# Redesigning a minibinder against a Mov34/MPN/PAD-1 family protein

The target is a Mov34/MPN/PAD-1 family protein from Pirellulaceae.

Target sequence: MPSVPTTDTFSLGDLQSPRSVGTVYLSSAAIVLPQNVLDEIIAFSEQDLRRERGGFLLGGVYGTKPMLVVIKHFHPAAEAKSRAASLVFTHDTWAELHREAELKYPGLSIVGWHHTHPDFGIFLSSYDKFIHHNFFPQPWHVAMVVDPRRKELGFFHWRDRQIEPCGFVTGRLA

Starting binder: MIVSDGYRVYGYDEEDMDPEGILQNKVAELLIYIYYPDELEEELKENYSEEEQKEIKEAMKEL

Co-folded model of the target and the binder:
Amino acid sequence: MPSVPTTDTFSLGDLQSPRSVGTVYLSSAAIVLPQNVLDEIIAFSEQDLRRERGGFLLGGVYGTKPMLVVIKHFHPAAEAKSRAASLVFTHDTWAELHREAELKYPGLSIVGWHHTHPDFGIFLSSYDKFIHHNFFPQPWHVAMVVDPRRKELGFFHWRDRQIEPCGFVTGRLA
Amino acid sequence: MIVSDGYRVYGYDEEDMDPEGILQNKVAELLIYIYYPDELEEELKENYSEEEQKEIKEAMKEL
Repeated sequence: MPSVPTTDTFSLGDLQSPRSVGTVYLSSAAIVLPQNVLDEIIAFSEQDLRRERGGFLLGGVYGTKPMLVVIKHFHPAAEAKSRAASLVFTHDTWAELHREAELKYPGLSIVGWHHTHPDFGIFLSSYDKFIHHNFFPQPWHVAMVVDPRRKELGFFHWRDRQIEPCGFVTGRLA
Repeated sequence: MIVSDGYRVYGYDEEDMDPEGILQNKVAELLIYIYYPDELEEELKENYSEEEQKEIKEAMKEL
């Protein structure tokens, strides 16, 4: 049996009242997102309704088939790294953000990223797909898009070697 | 579907899911108990008919 990464801030079994939202594809990364983390990401996304903002999704990966991607924390990008119309990723800014996450949240992995689309909807642009291909290429890597003006959100994961939309499982920590 | 503070999940329509997708989602909800067999069995008994339990267990074996 594969080893379970259980050294983090809560155990998978601590989630209560699990509820699926959208289609959860068990042959690919299946996202688990506690309600409190979702609420924090939404609050961050609403801080600026005019510019794209973003950050990293932190957590762990459980199992291999199915592969559960548990999002335990959101690490917002510093304001200096955000720009109007698109989030800017370079290898230098990626390396700096990765070091910050490792120092601040030892024991958590970067499992994906998040950014906002103020009033232009839920999708991954060509630039977003370029970012995802280059910086989040692993099967467990996911992307989250929030539109704080339309009050919509969605996830994307790797399925059949393509970036495809997917649902998630939410729940509450007691 | 509204998930927080009036937010909807884009592209999700409750009427769009076929029976296989519904079963897949139910299995996904139960996989949080993958290492907690007593809790898994209790959840199955409390929320699903015997016929549904058989179907779910069959789907979980194929993982």

All structures and binding outcomes here are computer predictions, not laboratory measurements.

## Round 1: E29L

E29L ranks lower than the starting design. Glu29, in the binder's first helix, lies against the target's Pro18, Arg19 and Ser20, hydrogen-bonding to both the backbone and side chain of Ser20. Leucine's side chain cannot make these bonds, which may be why the variant has no reliable predicted placement.

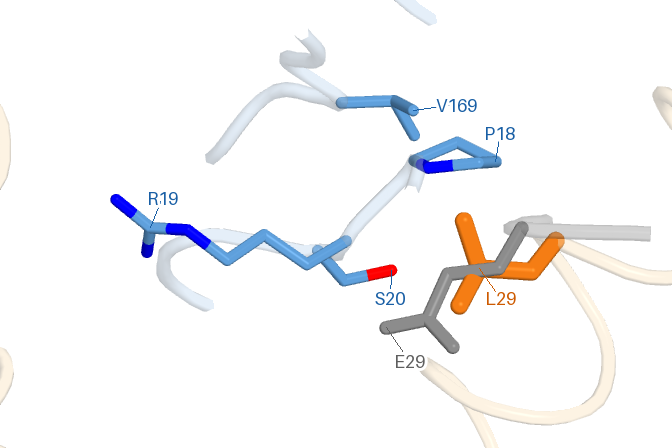
E29L beside target Pro18, Arg19 and Ser20, with the old side chain in gray, the new one in orange and target residues in blue. In every panel, a dashed line is a polar contact in that particular model; only those that persist from model to model count as bonds in the text.

## Round 2: E39K

E39K outperforms the starting design in silico by a wide margin and becomes the working design. Glu39, in the binder's second helix, has no consistent target contact, and Lys39 only grazes the target's Gly13. Elsewhere, binder Tyr33 gains a hydrogen bond to the backbone of target Leu15, while other contacts come and go. The charge reversal may suit the nearby surface, but the direct contacts do not explain so large a gain.

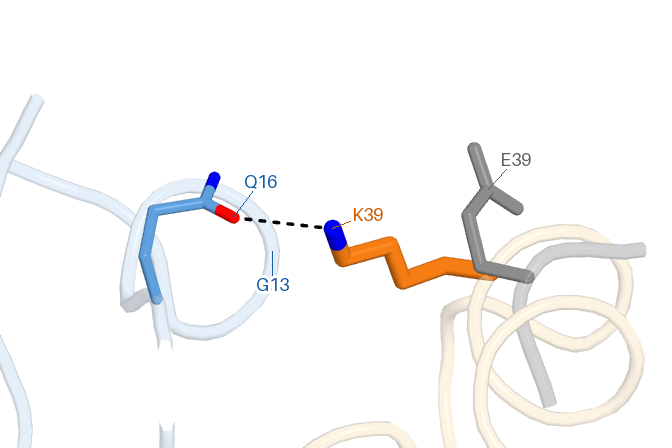
E39K near target Gly13 and Gln16.

## Round 3: L31E/I32V

With L31E/I32V, the binder ranks far lower than the working design. Both positions are in the first helix, where Leu31 rests on the target's Pro66 and Ile32 meets its Leu15, Pro18 and Val32. The variant cannot be placed with confidence. Putting a charge against a nonpolar surface is a plausible cause, though this round cannot separate that from the shortening at position 32.

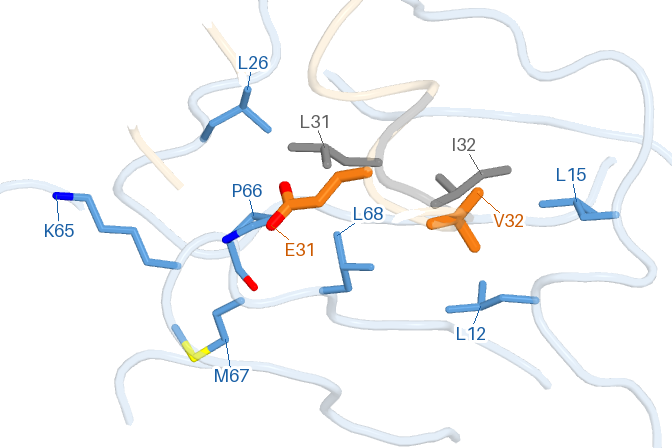
L31E/I32V laid onto the earlier design's pose, near target Leu12, Leu15, Leu26 and Pro66.

## Round 4: Y7W/K39E

Y7W/K39E underperforms heavily in silico. Tyr7, in the binder's N-terminal loop, nestles among the target's Ile42, Val146, Pro148 and Lys151 to Leu153, and hydrogen-bonds to Glu46. Tryptophan keeps these neighbors and reaches Asp147, but loses the bond. Meanwhile, K39E gives up the light touch on target Gly13 and reverses round 2. That reversal could account for much of the drop, so tryptophan's own effect is uncertain.

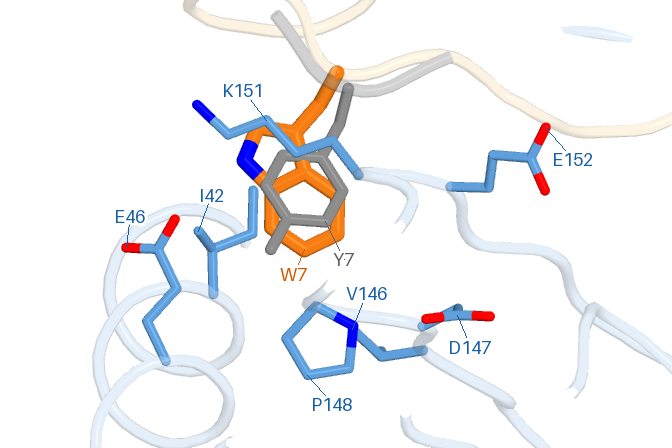
Y7W among target Ile42, Glu46, Val146, Asp147 and Pro148.

## Round 5: Y33F

Y33F ranks about level with the working design, which stays in place. Tyr33, in the first helix, covers the target's Gly13 and Pro18 and hydrogen-bonds to the backbone of Leu15. Phenylalanine loses that bond but keeps the ring contacts and adds Leu12. The hydroxyl appears dispensable, perhaps because the added packing compensates.

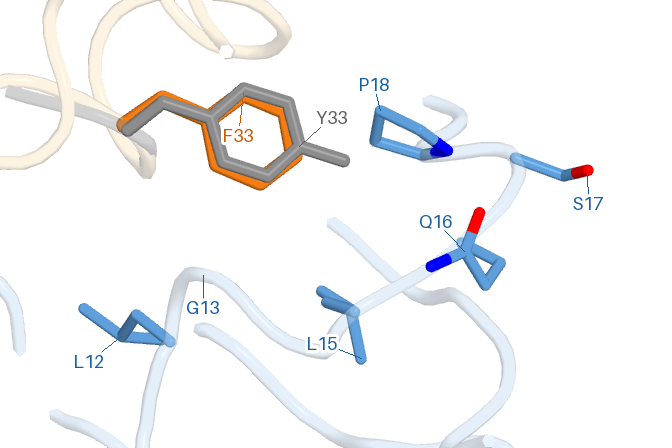
Y33F beside target Leu12, Gly13, Leu15 and Pro18.

## Round 6: N25T/Y36T

The pair N25T/Y36T ranks much lower. Asn25, in the first helix, hydrogen-bonds with the target's Ser20, Gly22 and Val24, whereas the shorter threonine holds only Val24. Tyr36, in the loop after that helix, bonds to target Ser11 and lies on Leu12 and Gly13, all of which threonine abandons. New contacts with target Tyr25 evidently do not make up for this, and either change could be responsible.

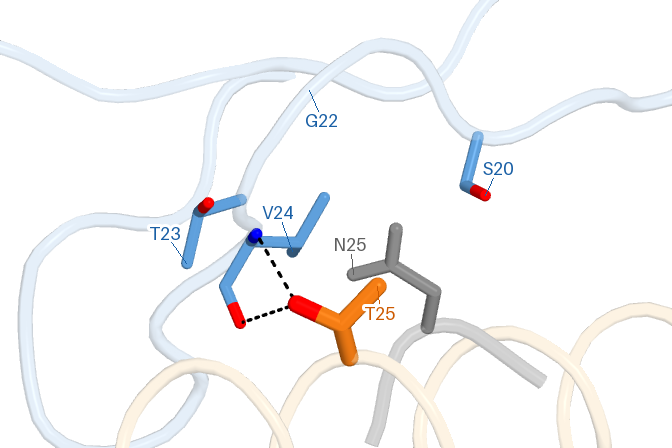
N25T beside target Ser20, Gly22, Thr23 and Val24.

## Round 7: V3T

V3T leaves the ranking essentially unchanged and is not kept. Val3, in the N-terminal loop, touches the target's Val21 and Leu38 and makes a backbone hydrogen bond to Gln35. Threonine, similar in shape but more polar, retains only Leu38, suggesting that this position has some latitude.

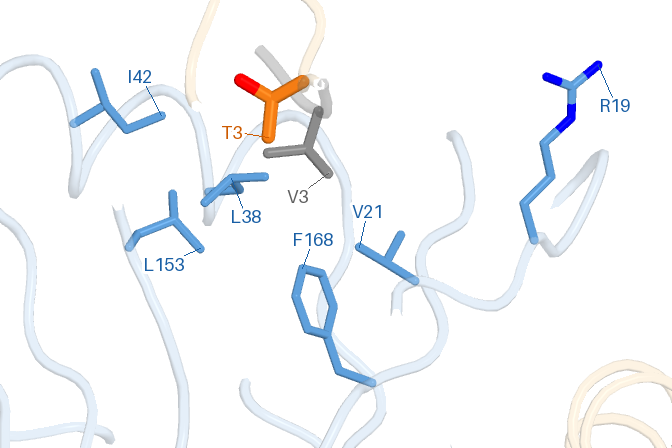
V3T near target Val21 and Leu38.

## Round 8: L31E/L63F

L31E/L63F underperforms the working design in silico by a large margin. Leu31 normally sits on target Pro66, and the binder's last residue, Leu63, on target Leu26. The variant has no dependable predicted position. Both rounds containing L31E have now ended this way, which points to glutamate as the likely problem, although it is never tested alone.

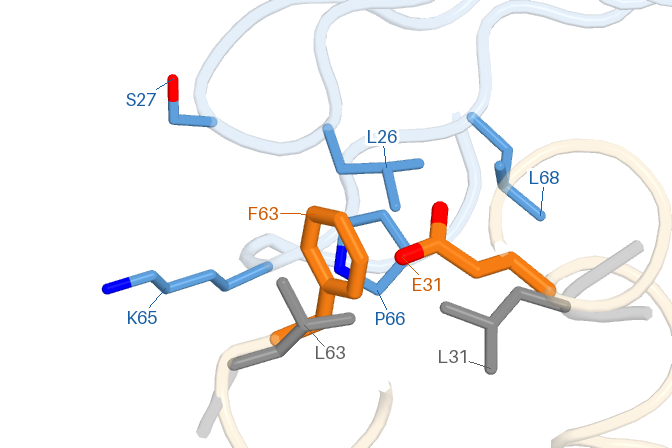
L31E/L63F laid onto the earlier design's pose, near target Leu26, Pro66 and Leu68.

## Round 9: Y12D/E29Y

Y12D/E29Y ranks lower than the working design. Tyr12, in the N-terminal loop, contacts the target's Gly22 and Cys166, while aspartate just brushes Gly22. Tyr29 still lies on target Pro18 and Arg19 and reaches Val169, but lacks glutamate's hydrogen bonds to Ser20. Together with round 1, this suggests that those bonds matter, though Y12D may share the blame.

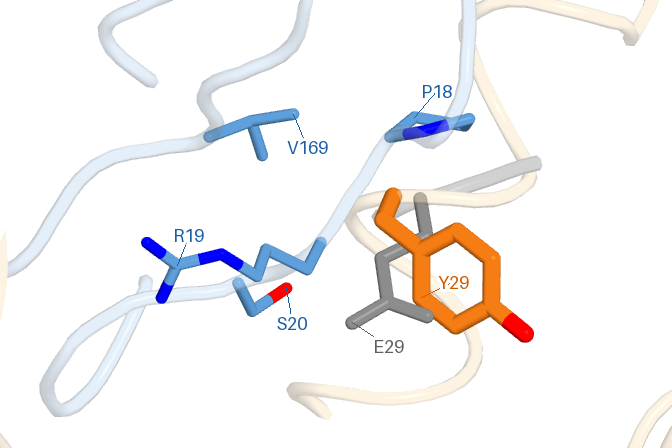
E29Y near target Pro18, Arg19, Ser20 and Val169.

## Round 10: M1N/S4R

M1N/S4R makes no clear difference in silico and is set aside. At the binder's N-terminus, asparagine keeps little of Met1's contact with target Val21. Arg4 replaces serine's hydrogen bond to target Asp39 with a salt bridge and also leans on Ile42. The gain and loss may cancel, or neither may matter much. A new salt bridge does not guarantee stronger predicted binding.

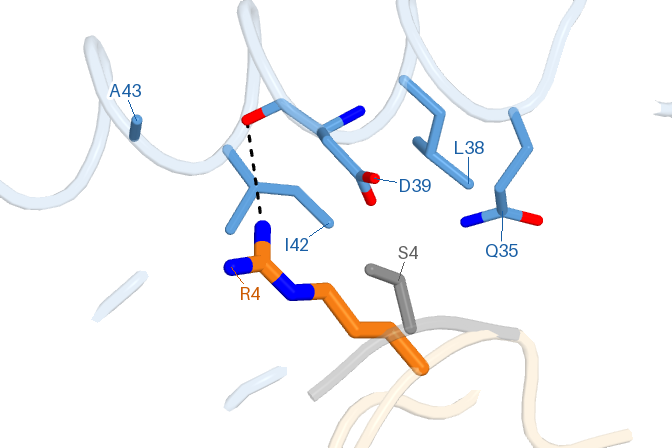
S4R near target Leu38, Asp39 and Ile42.

## Round 11: I32V/I34R

I32V/I34R ranks higher, and both changes enter the working design. Binder Val32 stays on nonpolar ground, against the target's Leu12 and Leu15. Ile34, just past the first helix, only skims target Pro66 and Leu68, whereas Arg34 hydrogen-bonds to the backbone of Thr64, Lys65 and Pro66. Arginine's long, donor-rich side chain suits a loop's exposed carbonyls and may drive the gain, but the changes are not separated. Valine's acceptability here further implicates L31E in round 3.

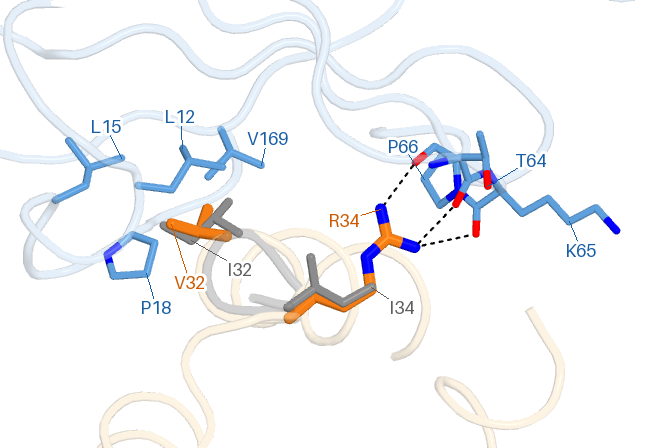
I32V/I34R near target Leu12, Leu15, Thr64, Lys65 and Pro66.

## Round 12: V3M/Y7F

The V3M/Y7F variant ranks about the same, so the working design stands. Met3 keeps valine's contact with target Val21 but loses Leu38. Phe7 has the same neighbors as tyrosine, without the hydrogen bond to target Glu46. Filling this pocket with a ring therefore seems to matter more than the hydroxyl.

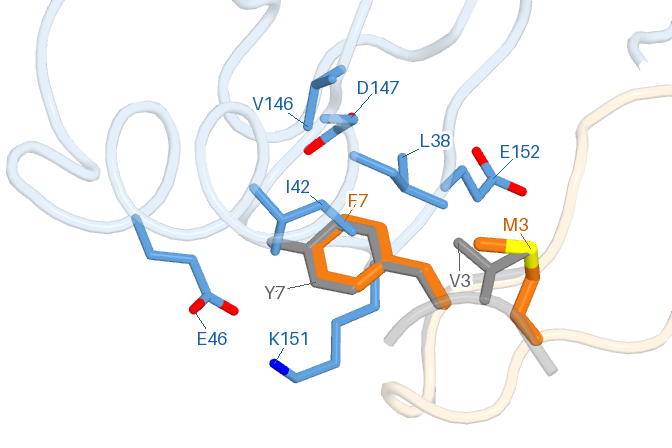
V3M/Y7F near target Leu38, Ile42, Glu46 and Val146.

## Round 13: D5N/Y12G

D5N/Y12G outperforms the working design in silico and takes its place. Asp5, in the N-terminal loop, makes a backbone hydrogen bond to target Lys151 but sits close to the likewise negative Glu46. Neutral asparagine removes that repulsion while only lightly touching target Ile42 and Lys151. Gly12 gives up tyrosine's contact with target Gly22. Since contacts are lost overall, charge relief is an attractive explanation, though glycine could also help the loop settle.

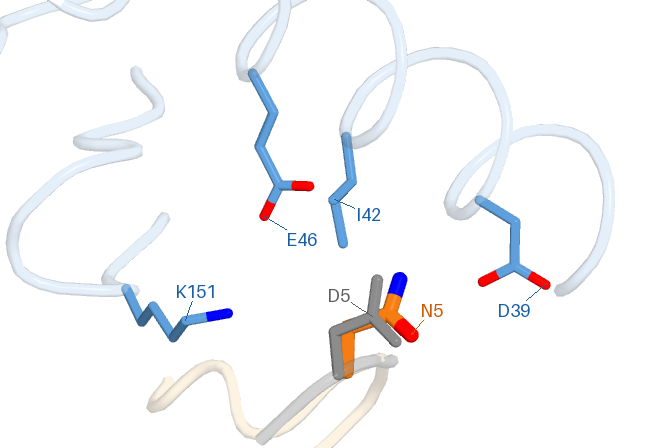
D5N near target Ile42, Glu46 and Lys151.

## Round 14: M1Q/R34L

For M1Q/R34L, the ranking is lower. Gln1 keeps methionine's contact with target Val21 and adds a hydrogen bond to the backbone of Gly22. Leu34 loses arginine's bonds to the backbone of target Thr64 and Lys65 and finds no lasting contact instead. That loss is the likelier cause and agrees with round 11, although both changes are again made together.

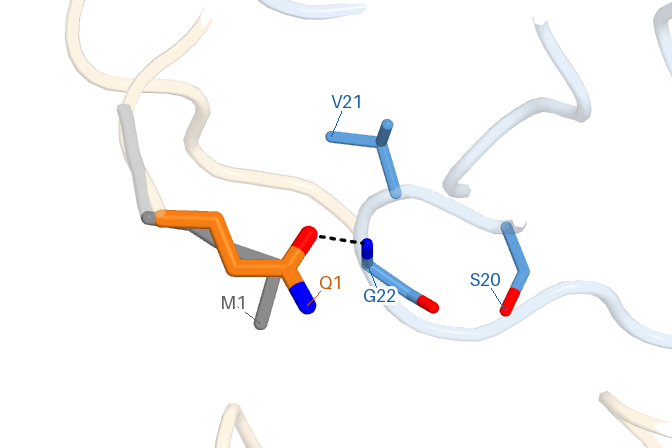
M1Q beside target Ser20, Val21 and Gly22.

## Round 15: G21E

G21E neither raises nor lowers the ranking appreciably, and glycine stays. Gly21, in the first helix, makes no regular contact with the target, while glutamate reaches its Thr23. The added touch, with no hydrogen bond, apparently contributes little.

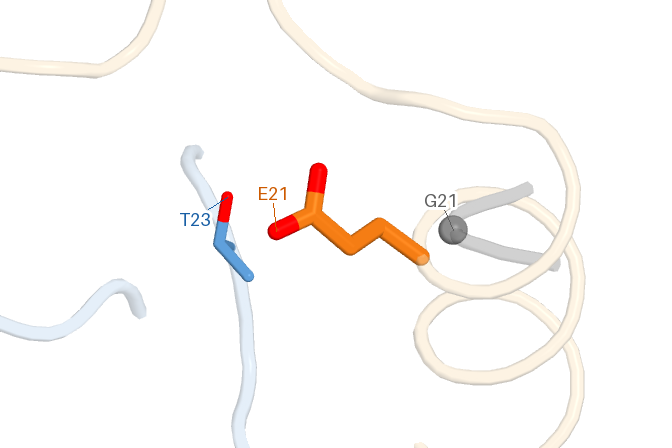
G21E beside target Thr23.

## Round 16: Y10F/G21E

Y10F/G21E performs on a par with the working design in silico and is not adopted. In the N-terminal loop, Phe10 preserves tyrosine's contact with target Ile122 and its backbone pairing with Leu153, and adds Glu152. Glu21 again meets target Thr23, while binder Arg8 loses its salt bridge to Glu152. Because G21E alone is neutral, Tyr10's hydroxyl seems unimportant.

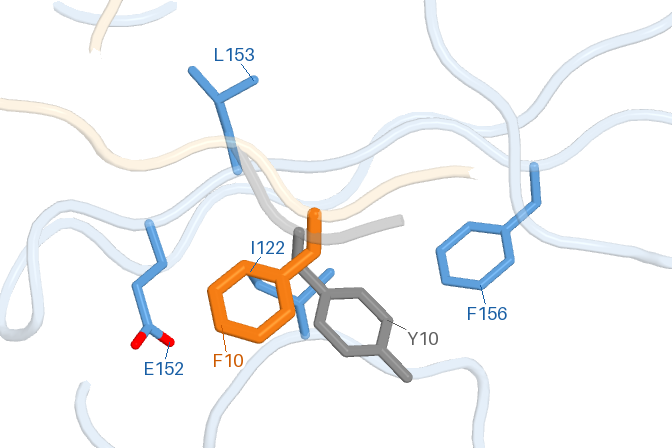
Y10F near target Ile122, Glu152 and Leu153.

## Round 17: Y10F/I22K

Y10F/I22K ranks roughly even with the working design, which is retained. Phe10 again holds the target's Ile122 and Leu153. Position 22, in the first helix, stays clear of the target as either isoleucine or lysine, which fits the lack of effect.

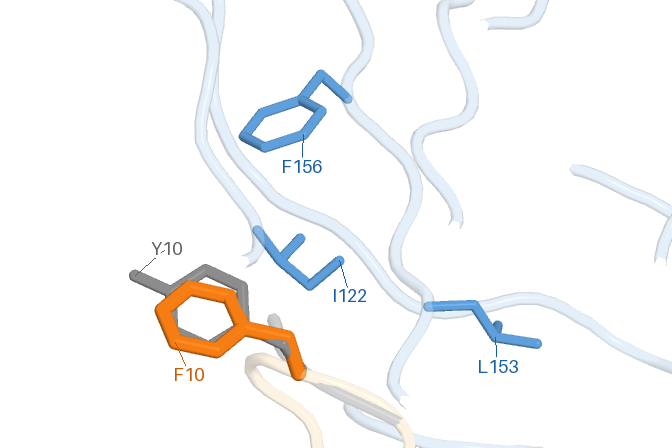
Y10F near target Ile122, Leu153 and Phe156.

## The final design

The best design comes from round 13 and carries D5N/Y12G/I32V/I34R/E39K. It ranks far higher than the starting binder, and its interface is predicted with confidence.

Final sequence: MIVSNGYRVYGGDEEDMDPEGILQNKVAELLVYRYYPDKLEEELKENYSEEEQKEIKEAMKEL

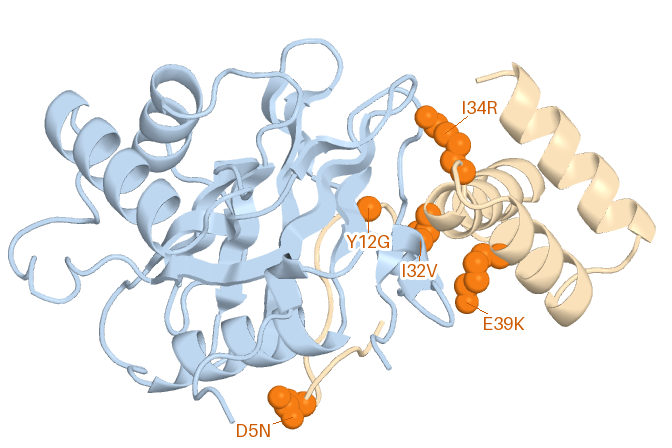
The final complex, with the target in pale blue, the binder in pale orange and side chains that differ from the start as orange spheres.

## What this target wants from a binder

In the binder's N-terminal loop, the predictions favor an aromatic ring at position 7, in the pocket around target Ile42, Val146 and Pro148, and another at position 10, against Ile122. Tyrosine or phenylalanine serves at both. The backbones of binder residues 8 and 10 pair with target Lys151 and Leu153. A neutral residue appears preferable at position 5, near target Glu46, while positions 1, 3 and 4 seem tolerant.

Along the first helix, the models favor Asn25 and Glu29 for hydrogen bonding to the target stretch from Ser20 to Val24. Nonpolar side chains suit position 31, against target Pro66, and position 32, against Leu12 and Leu15. Rings at 33 and 36 cover the area around target Gly13, and Arg34 reaches the backbone of Thr64 and Lys65. Lysine rather than glutamate at binder position 39 gives the clearest single predicted gain, despite making little contact.

The predictions argue against glutamate at 31 or 39, leucine or tyrosine at 29, leucine at 34, and shrinking 25 and 36 together to threonine. Only the preferences for Glu29 over leucine and Lys39 over glutamate rest on single changes; the other warnings are inferred from pairs.